Side-chain replacements in an antibody Fv modelled against a HicB antitoxin

A lysine projected from a helix of the target, with two acidic side chains of the antibody at its charged tip and a phenylalanine lying against it. Beside it were a hydrophobic patch and an exposed strand edge. The target was a type II toxin-antitoxin system HicB family antitoxin from an unclassified Nitrospira, possibly a single domain of that protein.

Target sequence: MNIMTLGNVQAQIVFDQDAELFRGEILGLTGSADCYGKTVDALKREFKKSLQIYLDECTRRAIAPYQ

Starting Fv: VH: QVQLPESGPRLVKPSETLSLTCSVSGESVSNEDYYWTWIRQHPGKGLEWIGNIDYEEFIIYSPSLKTRLTISIDTSKNQFYLRLNSATAADTAVYYCARLREGDDEDPDKNSGVDVWGQGTTVTVSS VL: DIVMTQSPLSLPVTPGEPASISCRSSQSLLHSNGKNYLDWYLQKPGQSPQLLIYLGSNRFSGVPDRFSGSGSGTYFTLKISRVEAEDVGVYYCMQRRVFPYTFGQGTKVEIK

The predicted pose of the binder on its target:
């Protein structure tokens, strides 16, 4: 099982052979967020973006973002 | 030019933690073009990728080591690190730190792979 | 995991003659972006590995033009047009198409 992290946040990486994409499912969230990228660099950018969107929404709603 | 010397204890007892430091010179670990990589070479066997880290602490771990593995970075010291808990004889290897150039730029020269390697340090997990 | 299989595992050579090493992957390394995520490395005796060829066929800076890489998908070849004594060592292919990144088992090139 492939894992990437950004700071303290982990995501599980799965390669979707049919779509030829990396899919990241961000772990340890009270909600859910995922990201997709055709390359490692794209996956990193999308991970950052998806995490930031999720955190901003949690702040707006006064929700604790992590389990 | 760019140099990546590895340092740390050469002998580790079973069940203890293997800890290594890569000290980068001639290049900043904060350069966004690069990932910083650990690779090991077991005696009589080939090369094994361990994981990558970049200056923003984006890390990808080898799944075979993930439960015991921590990679970290200190941009102020221009260093990155490997910690492998619960060492066993199977962890005896030459450990390399290295620079990985990987991106989605159309220019292939910006996607050259592992283009700088340290000299390697042998770690023996004895007995 | 993508299994990388090199052939031959041992390659005795005579200086001045050509040499060829193959690398087969258990899955395609050709990405929809048109690139083959396959690199070649040489580890000379007592040294760290050094990059030779990246993305299937691109020669890294400072690598002599007697080295060339070719192939696509699941089958790749490294060729040395005229082997020199300094070319001895172990050659590895590496895929970085999917995680975990994996290496071939190595091909030891040595003088006959």
């Amino acid at each position: 099982m492939n894992i990437m992290t950004l700071g303290n946040v982990q995501a599980q990486i799965v390669f979707d052979q049919d779509a030829e994409l990396f899919r990241g499912e961000i772990l340890g969230l009270t909600g859910s967020a995922d990201c997709y990228g055709k390359t490692v660099d794209a996956l990193k950018r999308e991970f950052k973006k998806s995490l930031q969107i999720y955190l901003d929404e949690c702040t707006r709603r006064a929700i604790a973002p992590y389990q | 030019q760019v140099q990546l010397p590895e340092s740390g204890p050469r002998l580790v007892k079973p069940s203890e933690t293997l800890s290594l430091t890569c000290s980068v010179s001639g290049e900043s670990v904060s350069n966004e073009d690069y990932y910083w990589t650990w690779i090991r070479q077991h005696p009589g066997k080939g090369l094994e990728w361990i994981g990558n880290i970049d200056y923003e602490e984006f890390i990808i771990y080898s799944p075979s080591l993930k439960t015991r593995l921590t990679i970290s970075i200190d941009t102020s010291k221009n260093q990155f690190y490997l910690r492998l808990n619960s060492a066993t004889a199977a962890d005896t290897a030459v450990y390399y730190c290295a620079r990985l150039r990987e991106g989605d730029d159309e220019d292939p020269d910006k996607n050259s792979g592992v283009d700088v390697w340290g000299q390697g340090t042998t770690v023996t997990v004895s007995s | 995991d993508i299994v990388m299989t090199q052939s031959p595992l041992s390659l005795p050579v005579t200086p001045g003659e050509p040499a060829s090493i193959s690398c087969r992957s258990s899955q395609s390394l050709l990405h929809s972006n048109g690139k083959n995520y396959l690199d070649w490395y040489l580890q000379k005796p007592g040294q760290s590995p050094q990059l030779l060829i990246y993305l299937g066929s691109n020669r890294f800076s400072g690598v002599p033009d007697r080295f060339s890489g070719s192939g696509s998908g699941t089958y790749f070849t490294l060729k040395i047009s005229r082997v020199e004594a300094e070319d001895v060592g172990v050659y590895y292919c590496m895929q970085r198409r999917v995680f975990p990144y994996t290496f071939g088992q190595g091909t030891k090139v040595e003088i006959k």

All structures and binding outcomes described here were computed, and none was measured. Numbering is sequential along each chain and follows no antibody scheme. Binder residues carry the prefix VH or VL, and unprefixed residues belong to the target. Each mutant was made from, and compared with, the best design so far, called the incumbent.

The first mutant was VH Y35→V + VH Y61→H + VL S32→D. VH Y35 had hydrogen-bonded to target D41, while the backbones of VH Y61 and VL S32 had bonded to I3 and E20, respectively. Once these replacements were introduced, the predicted interaction weakened sharply. No reliable binding geometry emerged. Valine could not have kept the bond to D41, and aspartate may have been repelled by E20.

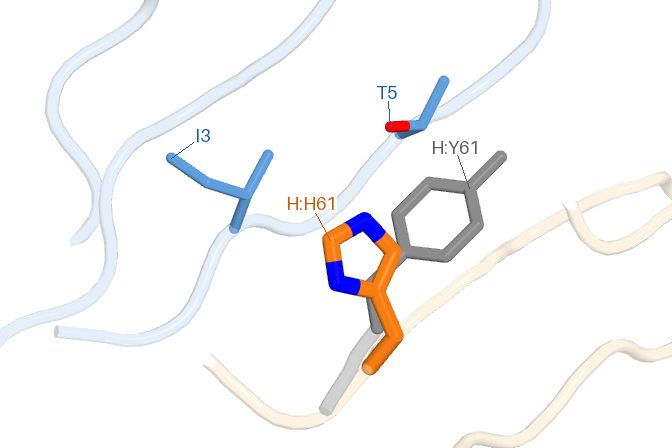
VH Y61→H is shown near target I3 and T5, with the old side chain gray, the new one orange and target residues blue. In every panel, a dashed line is a polar contact in that particular model; only those that persist from model to model count as bonds in the text.

In VL N33→S + VL R97→I + VL V98→L, the asparagine had made no lasting contact, and the two CDR-L3 residues had rested on target F15. After these replacements, the predicted affinity was about the same, and the starting design stayed the incumbent. Leucine lay against F15 and F22, isoleucine grazed F22, and serine remained free, while VL S32 lost its bond to E20. Gains and losses may have cancelled.

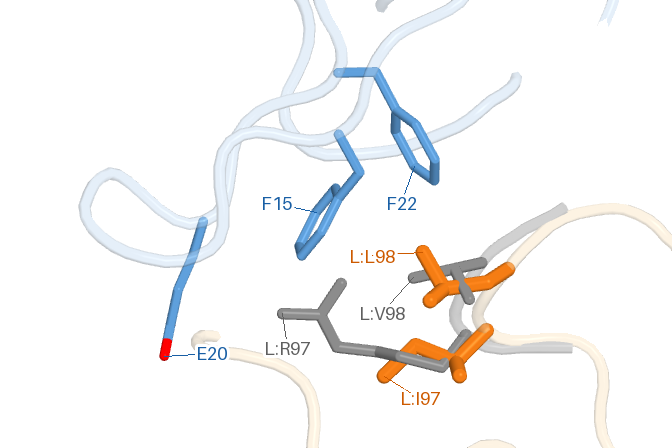
VL V98→L and VL R97→I are shown with target F15, E20 and F22.

The next mutant was VH I59→W + VL S32→A + VL N33→L. VH I59 had paired backbone to backbone with target T5, VL S32 had bonded to E20, and VL N33 had lacked a partner. Under these replacements, the computed affinity moved far downward. The complex could not be placed with confidence. Both original bonds used the binder's main chain, so any harm to them was presumably indirect, perhaps through the bulk of tryptophan.

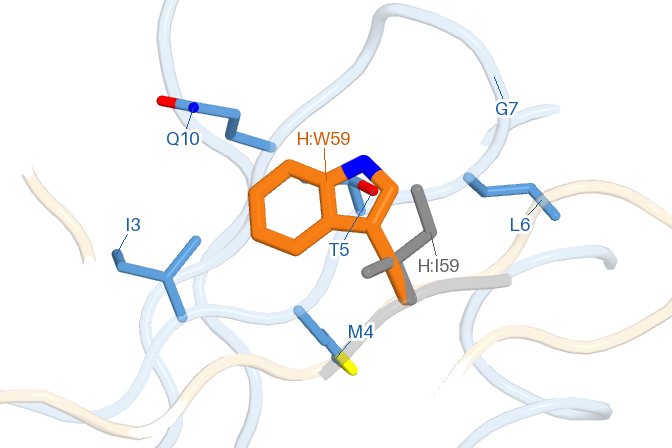
VH I59→W is overlaid on the incumbent's pose near target M4, T5 and L6.

VH D54→Y + VH F58→W + VH I60→A altered CDR-H2. The aspartate had formed a salt bridge with target K44, the phenylalanine had lain against M4, K44 and F47, and the isoleucine had covered M4 and I13. Once the set was introduced, the modelled interaction weakened greatly. Its geometry was uncertain, but tyrosine lacked the charge for the bridge, and alanine may have left a hydrophobic gap.

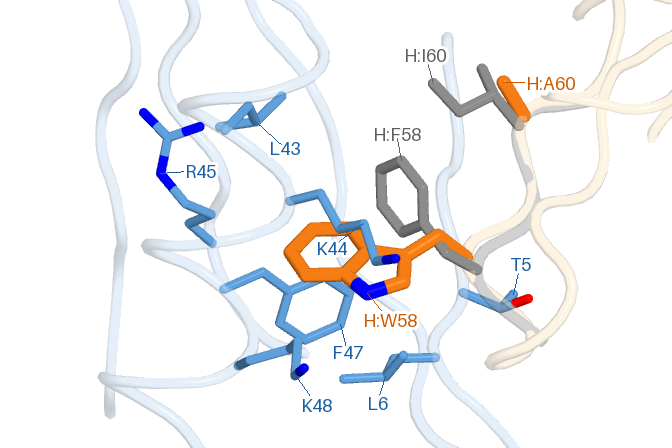
VH F58→W and VH I60→A are overlaid on the incumbent's pose near target L43, K44 and F47.

VH I59→L + VH I60→V + VH D104→Y changed the isoleucines at target T5 and at M4 and I13, along with a CDR-H3 aspartate that had touched T39 and bridged to R45 near the like-charged D41. After these replacements, the expected affinity was much lower. No dependable contacts could be assigned. Loss of the salt bridge may have contributed, as may loss of strand-favoring β-branching at VH 59.

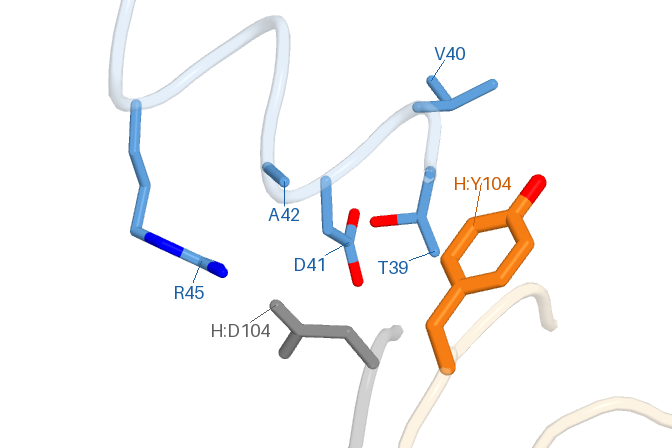
VH D104→Y is shown with target T39, D41 and R45.

VH I59→V + VH D104→Q + VL F99→N involved the same partners of T5 and R45, plus a phenylalanine that had contacted target N2, I13, F22 and V40. Under this combination, the predicted affinity fell steeply. The binding mode was unresolved. A small polar amide was probably a poor substitute for a ring among hydrophobic side chains, although its effect was not isolated.

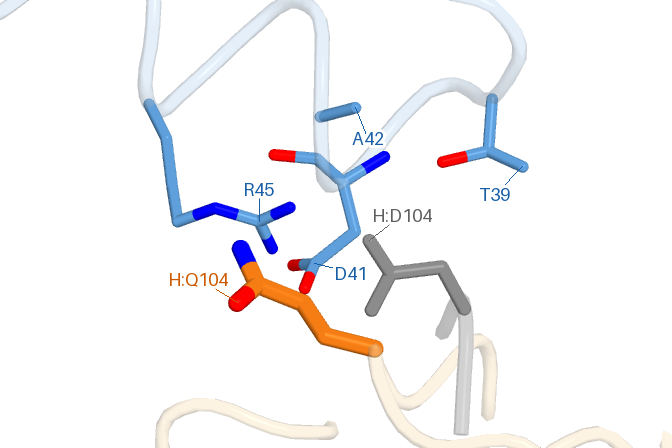
VH D104→Q is overlaid on the incumbent's pose near target T39, D41 and R45.

In VH Y35→S + VH D54→R + VL Y101→R, the original residues had respectively bonded to target D41, bridged to K44 and brushed V40. Once these replacements were made, the computed interaction became far weaker. No trustworthy arrangement was found. Arginine in place of aspartate would have turned attraction to K44 into repulsion, a plausible part of the loss.

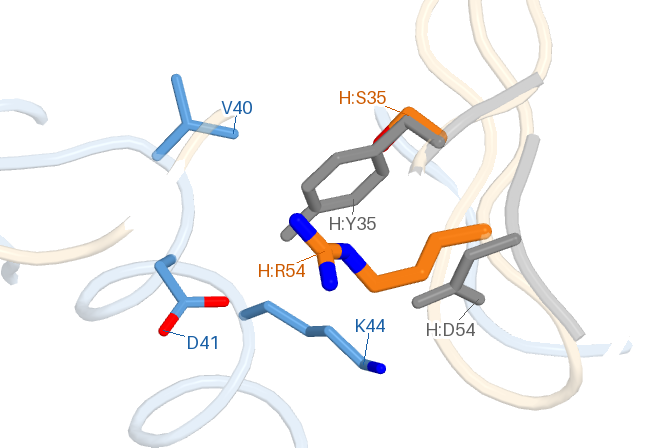
VH Y35→S and VH D54→R are overlaid on the incumbent's pose near target V40, D41 and K44.

VH Y55→K + VH F58→W + VL R97→L replaced a tyrosine at the fringe of target K44, the ring on M4, K44 and F47, and the arginine on F15. After these changes, the predicted affinity was far lower. The new contacts could not be established. An added lysine near K44 might have offset the local acidic charge.

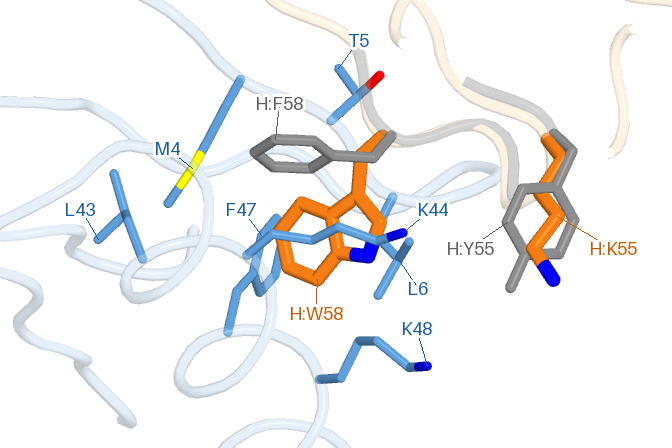
VH F58→W and VH Y55→K are overlaid on the incumbent's pose near target M4, K44 and F47.

In VH E56→Q + VH I60→W + VH D104→H, the glutamate had bridged to target K44 and K48, the isoleucine had met M4 and I13, and the aspartate had bridged to R45. Under these replacements, the modelled affinity moved downward. The docking was uncertain. Neutralizing both acids probably cost attraction to the helix, and tryptophan may have crowded the isoleucine's site.

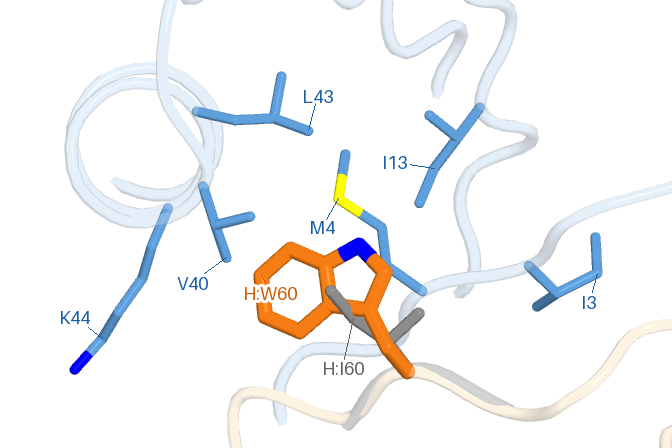
VH I60→W is overlaid on the incumbent's pose near target M4, I13 and V40.

VH D109→T + VL H31→D + VL P100→A exchanged an aspartate without a steady partner, a histidine bonded to the backbone of target K38, and a proline that skimmed N2. Once they were introduced, the predicted interaction persisted almost unaltered, and the incumbent was retained. Threonine made no lasting contact, alanine still skimmed N2, and the bond to K38 disappeared, which suggested that it contributed little.

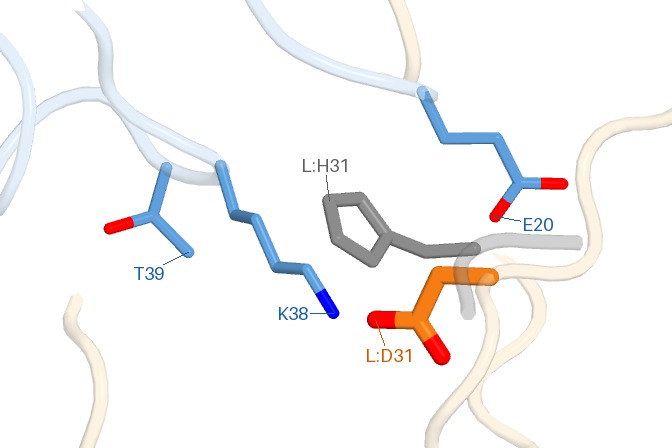
VL H31→D is shown with target E20, K38 and T39.

VH F58→I + VH G103→S + VL R97→S changed the ring on target M4, K44 and F47, a glycine just reaching D41, and the arginine on F15. After these replacements, the computed affinity was much lower. No credible complex resulted. Isoleucine may have underfilled the ring's site, and serine offered F15 less surface than arginine had.

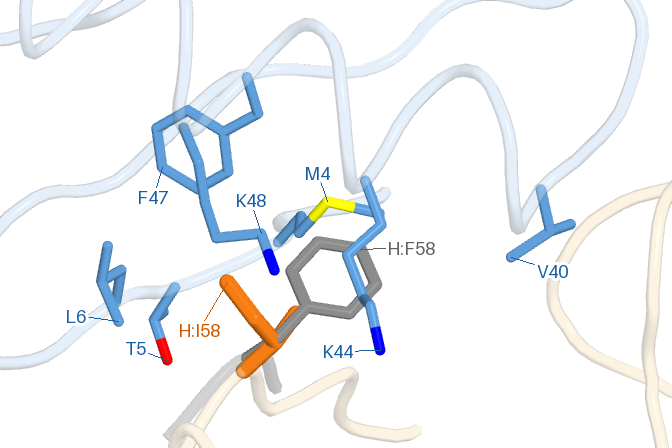
VH F58→I is shown with target M4, V40, K44 and F47.

In VH D54→Y + VH E57→L + VL R97→H, the old residues had supplied a salt bridge to target K44, a main-chain bond to G7 and contact with F15. Under this set, the expected affinity dropped sharply. The orientation of the Fv was left in doubt. Removal of negative charge near K44 was again a possible cause.

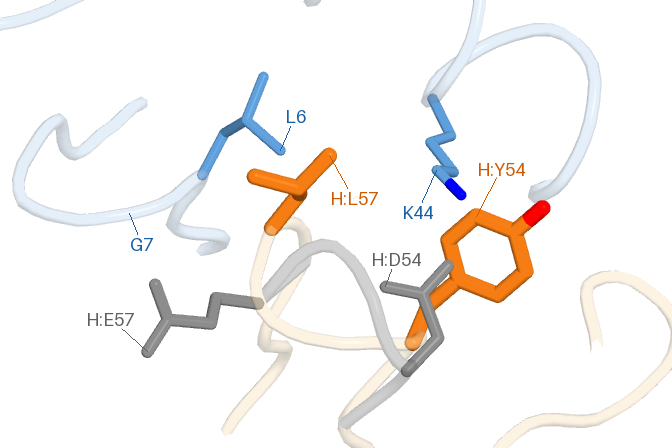
VH E57→L and VH D54→Y are overlaid on the incumbent's pose near target L6, G7 and K44.

VH F58→W + VH I60→V + VL P100→S replaced the phenylalanine on target M4, K44 and F47, the isoleucine on M4 and I13, and the proline at the edge of N2. Once these replacements were introduced, the predicted interaction strengthened greatly, and this mutant became the incumbent.

Tryptophan kept the old ring's partners and also reached V40 and L43. Valine retained only I13, and serine hydrogen-bonded to N2 through both backbone and side chain. Elsewhere, VH Y35 gained packing and a hydrogen bond with K44, and the VH Y61 backbone bonded to N2, while VH E56 released K44 and VH E57 released G7. The same tryptophan and valine had appeared separately in poorly performing mutants, so context evidently mattered. Valine may have made room for the indole while the charge of VH D54 was preserved, but the serine could also have accounted for the gain.

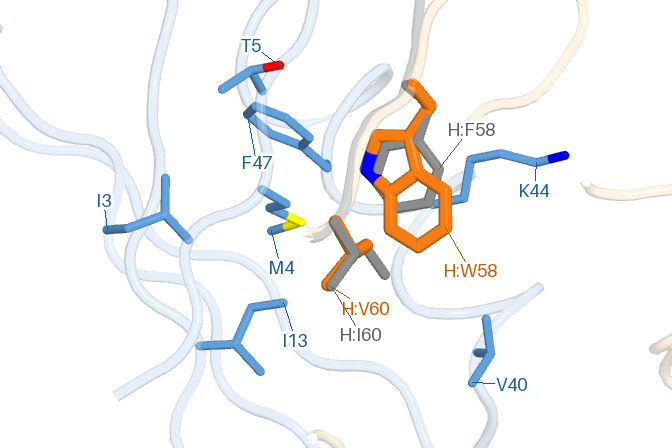
VH F58→W and VH I60→V are shown with target M4, I13, V40, K44 and F47.

On that background came VH E32→D + VH G103→D + VL F60→A. Only the glycine had been in contact, lightly, with target D41. After these replacements, the predicted affinity was higher, and all three passed into a new incumbent. VH D103 sat near the like-charged D41, and the other two still had no steady contact. VH E56 recovered its packing and salt bridge with K44, and VH D54 settled against that lysine, while VH Y35 left it and VH D104 lost a hydrogen bond to T39. The replaced residues' own contacts did not explain the gain, though the rearrangement around K44 might have.

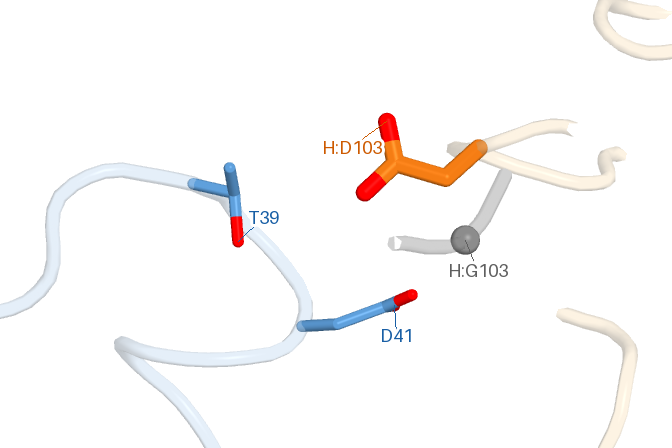
VH G103→D is shown with target T39 and D41.

VH E56→D + VH D105→E + VL G56→A shortened the glutamate bridging target K44 and K48 and changed two residues without stable contacts. Under these replacements, the computed affinity moved downward. Aspartate kept both bridges, the other two stayed free, and VH D103 no longer lay close to D41. These contacts gave no clear reason for the decline.

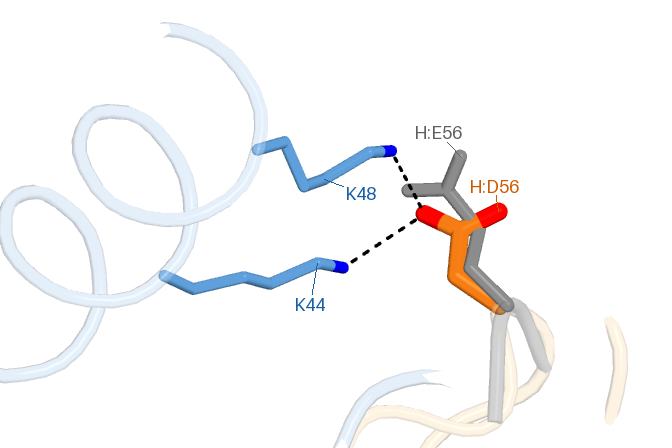
VH E56→D is shown with target K44 and K48.

In VH D54→A + VL V98→F + VL F99→Y, the aspartate had bridged to target K44, the valine had touched F15, and the phenylalanine had nestled among N2, I13, F22 and V40. Once the set was introduced, the modelled interaction weakened severely. No well-defined complex remained. Alanine could not form the salt bridge, and the larger CDR-L3 side chains may have overfilled the hydrophobic patch.

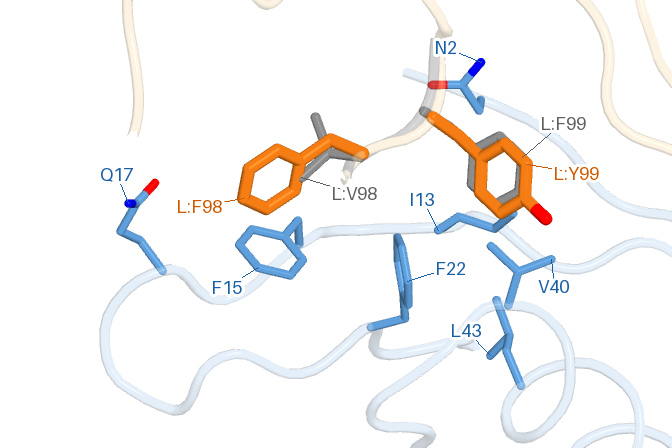
VL F99→Y and VL V98→F are overlaid on the incumbent's pose near target I13, F15, F22 and V40.

VH I59→L + VH E102→F + VL S100→G altered residues that had paired with target T5, leaned on V40 and bonded to N2. After these replacements, the predicted affinity was far lower. The structure was too uncertain to interpret. Glycine removed the hydroxyl that had bonded to N2, and leucine may again have suited the strand pairing less well, but neither effect could be separated from that of the new ring.

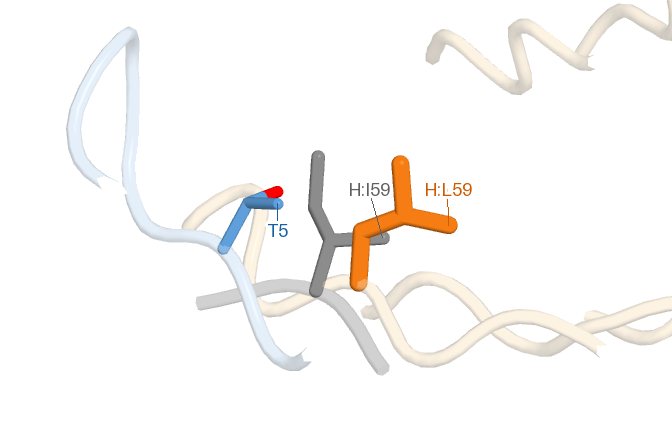
VH I59→L is shown with target T5.

In VL Q27→N + VL N33→E + VL R97→F, the first two residues had lightly touched target Q17 and T39, and the arginine had rested on F15. Under these replacements, the computed affinity moved far downward. Asparagine hydrogen-bonded to Q17, glutamate had no steady partner, and phenylalanine still met F15. VH E56 gained packing against K48, and VH P63 lost contact with M1. So large a decline was not evident from these contacts, although a more negative VL surface near E20 might have been unfavorable.

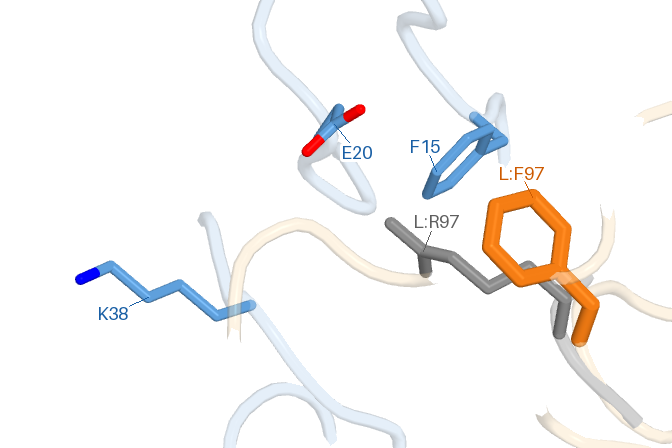
VL R97→F is shown with target F15, E20 and K38.

The best design overall therefore carried VH E32→D + VH F58→W + VH I60→V + VH G103→D + VL F60→A + VL P100→S. It was predicted to bind far better than the starting Fv, with a confidently modelled interface.

Final Fv: VH: QVQLPESGPRLVKPSETLSLTCSVSGESVSNDDYYWTWIRQHPGKGLEWIGNIDYEEWIVYSPSLKTRLTISIDTSKNQFYLRLNSATAADTAVYYCARLREDDDEDPDKNSGVDVWGQGTTVTVSS VL: DIVMTQSPLSLPVTPGEPASISCRSSQSLLHSNGKNYLDWYLQKPGQSPQLLIYLGSNRASGVPDRFSGSGSGTYFTLKISRVEAEDVGVYYCMQRRVFSYTFGQGTKVEIK

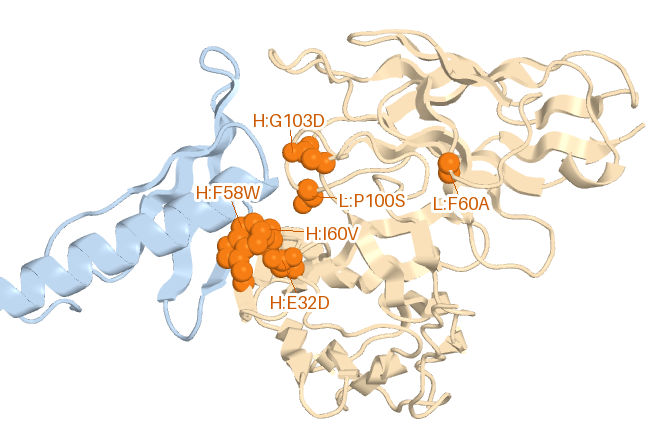
The whole final complex is shown with the target pale blue, the binder pale orange and the side chains that differ from the start as orange spheres.

Because every mutant combined replacements, the preferences of individual positions remained inferences. The predictions favored a binder whose CDR-H2 paired with the target's strand edge, through the backbones of VH I59 and VH Y61 at T5 and I3, while aromatic rings covered the adjoining hydrophobic surface. The preferred arrangement had tryptophan at VH 58 between M4 and the helix, together with a compact valine at VH 60, phenylalanine at VL 99, an aliphatic residue at VL 98 against F15, and a small hydrogen-bonding serine at VL 100 beside N2. Along the helix, they favored aspartate at VH 54 for K44, glutamate at VH 56 for K44 and K48, and tyrosine at VH 35 for D41.

The predictions disfavored every combination that removed the acid at VH 54 or replaced VH Y35, VH E56, VH I59, VH D104 or VL F99, even where the exchange was conservative. Sets with isoleucine at VH 58, or with alanine or tryptophan at VH 60, also fared poorly. The peripheral hydrogen bonds from CDR-L1 to K38 and E20 appeared easier to give up.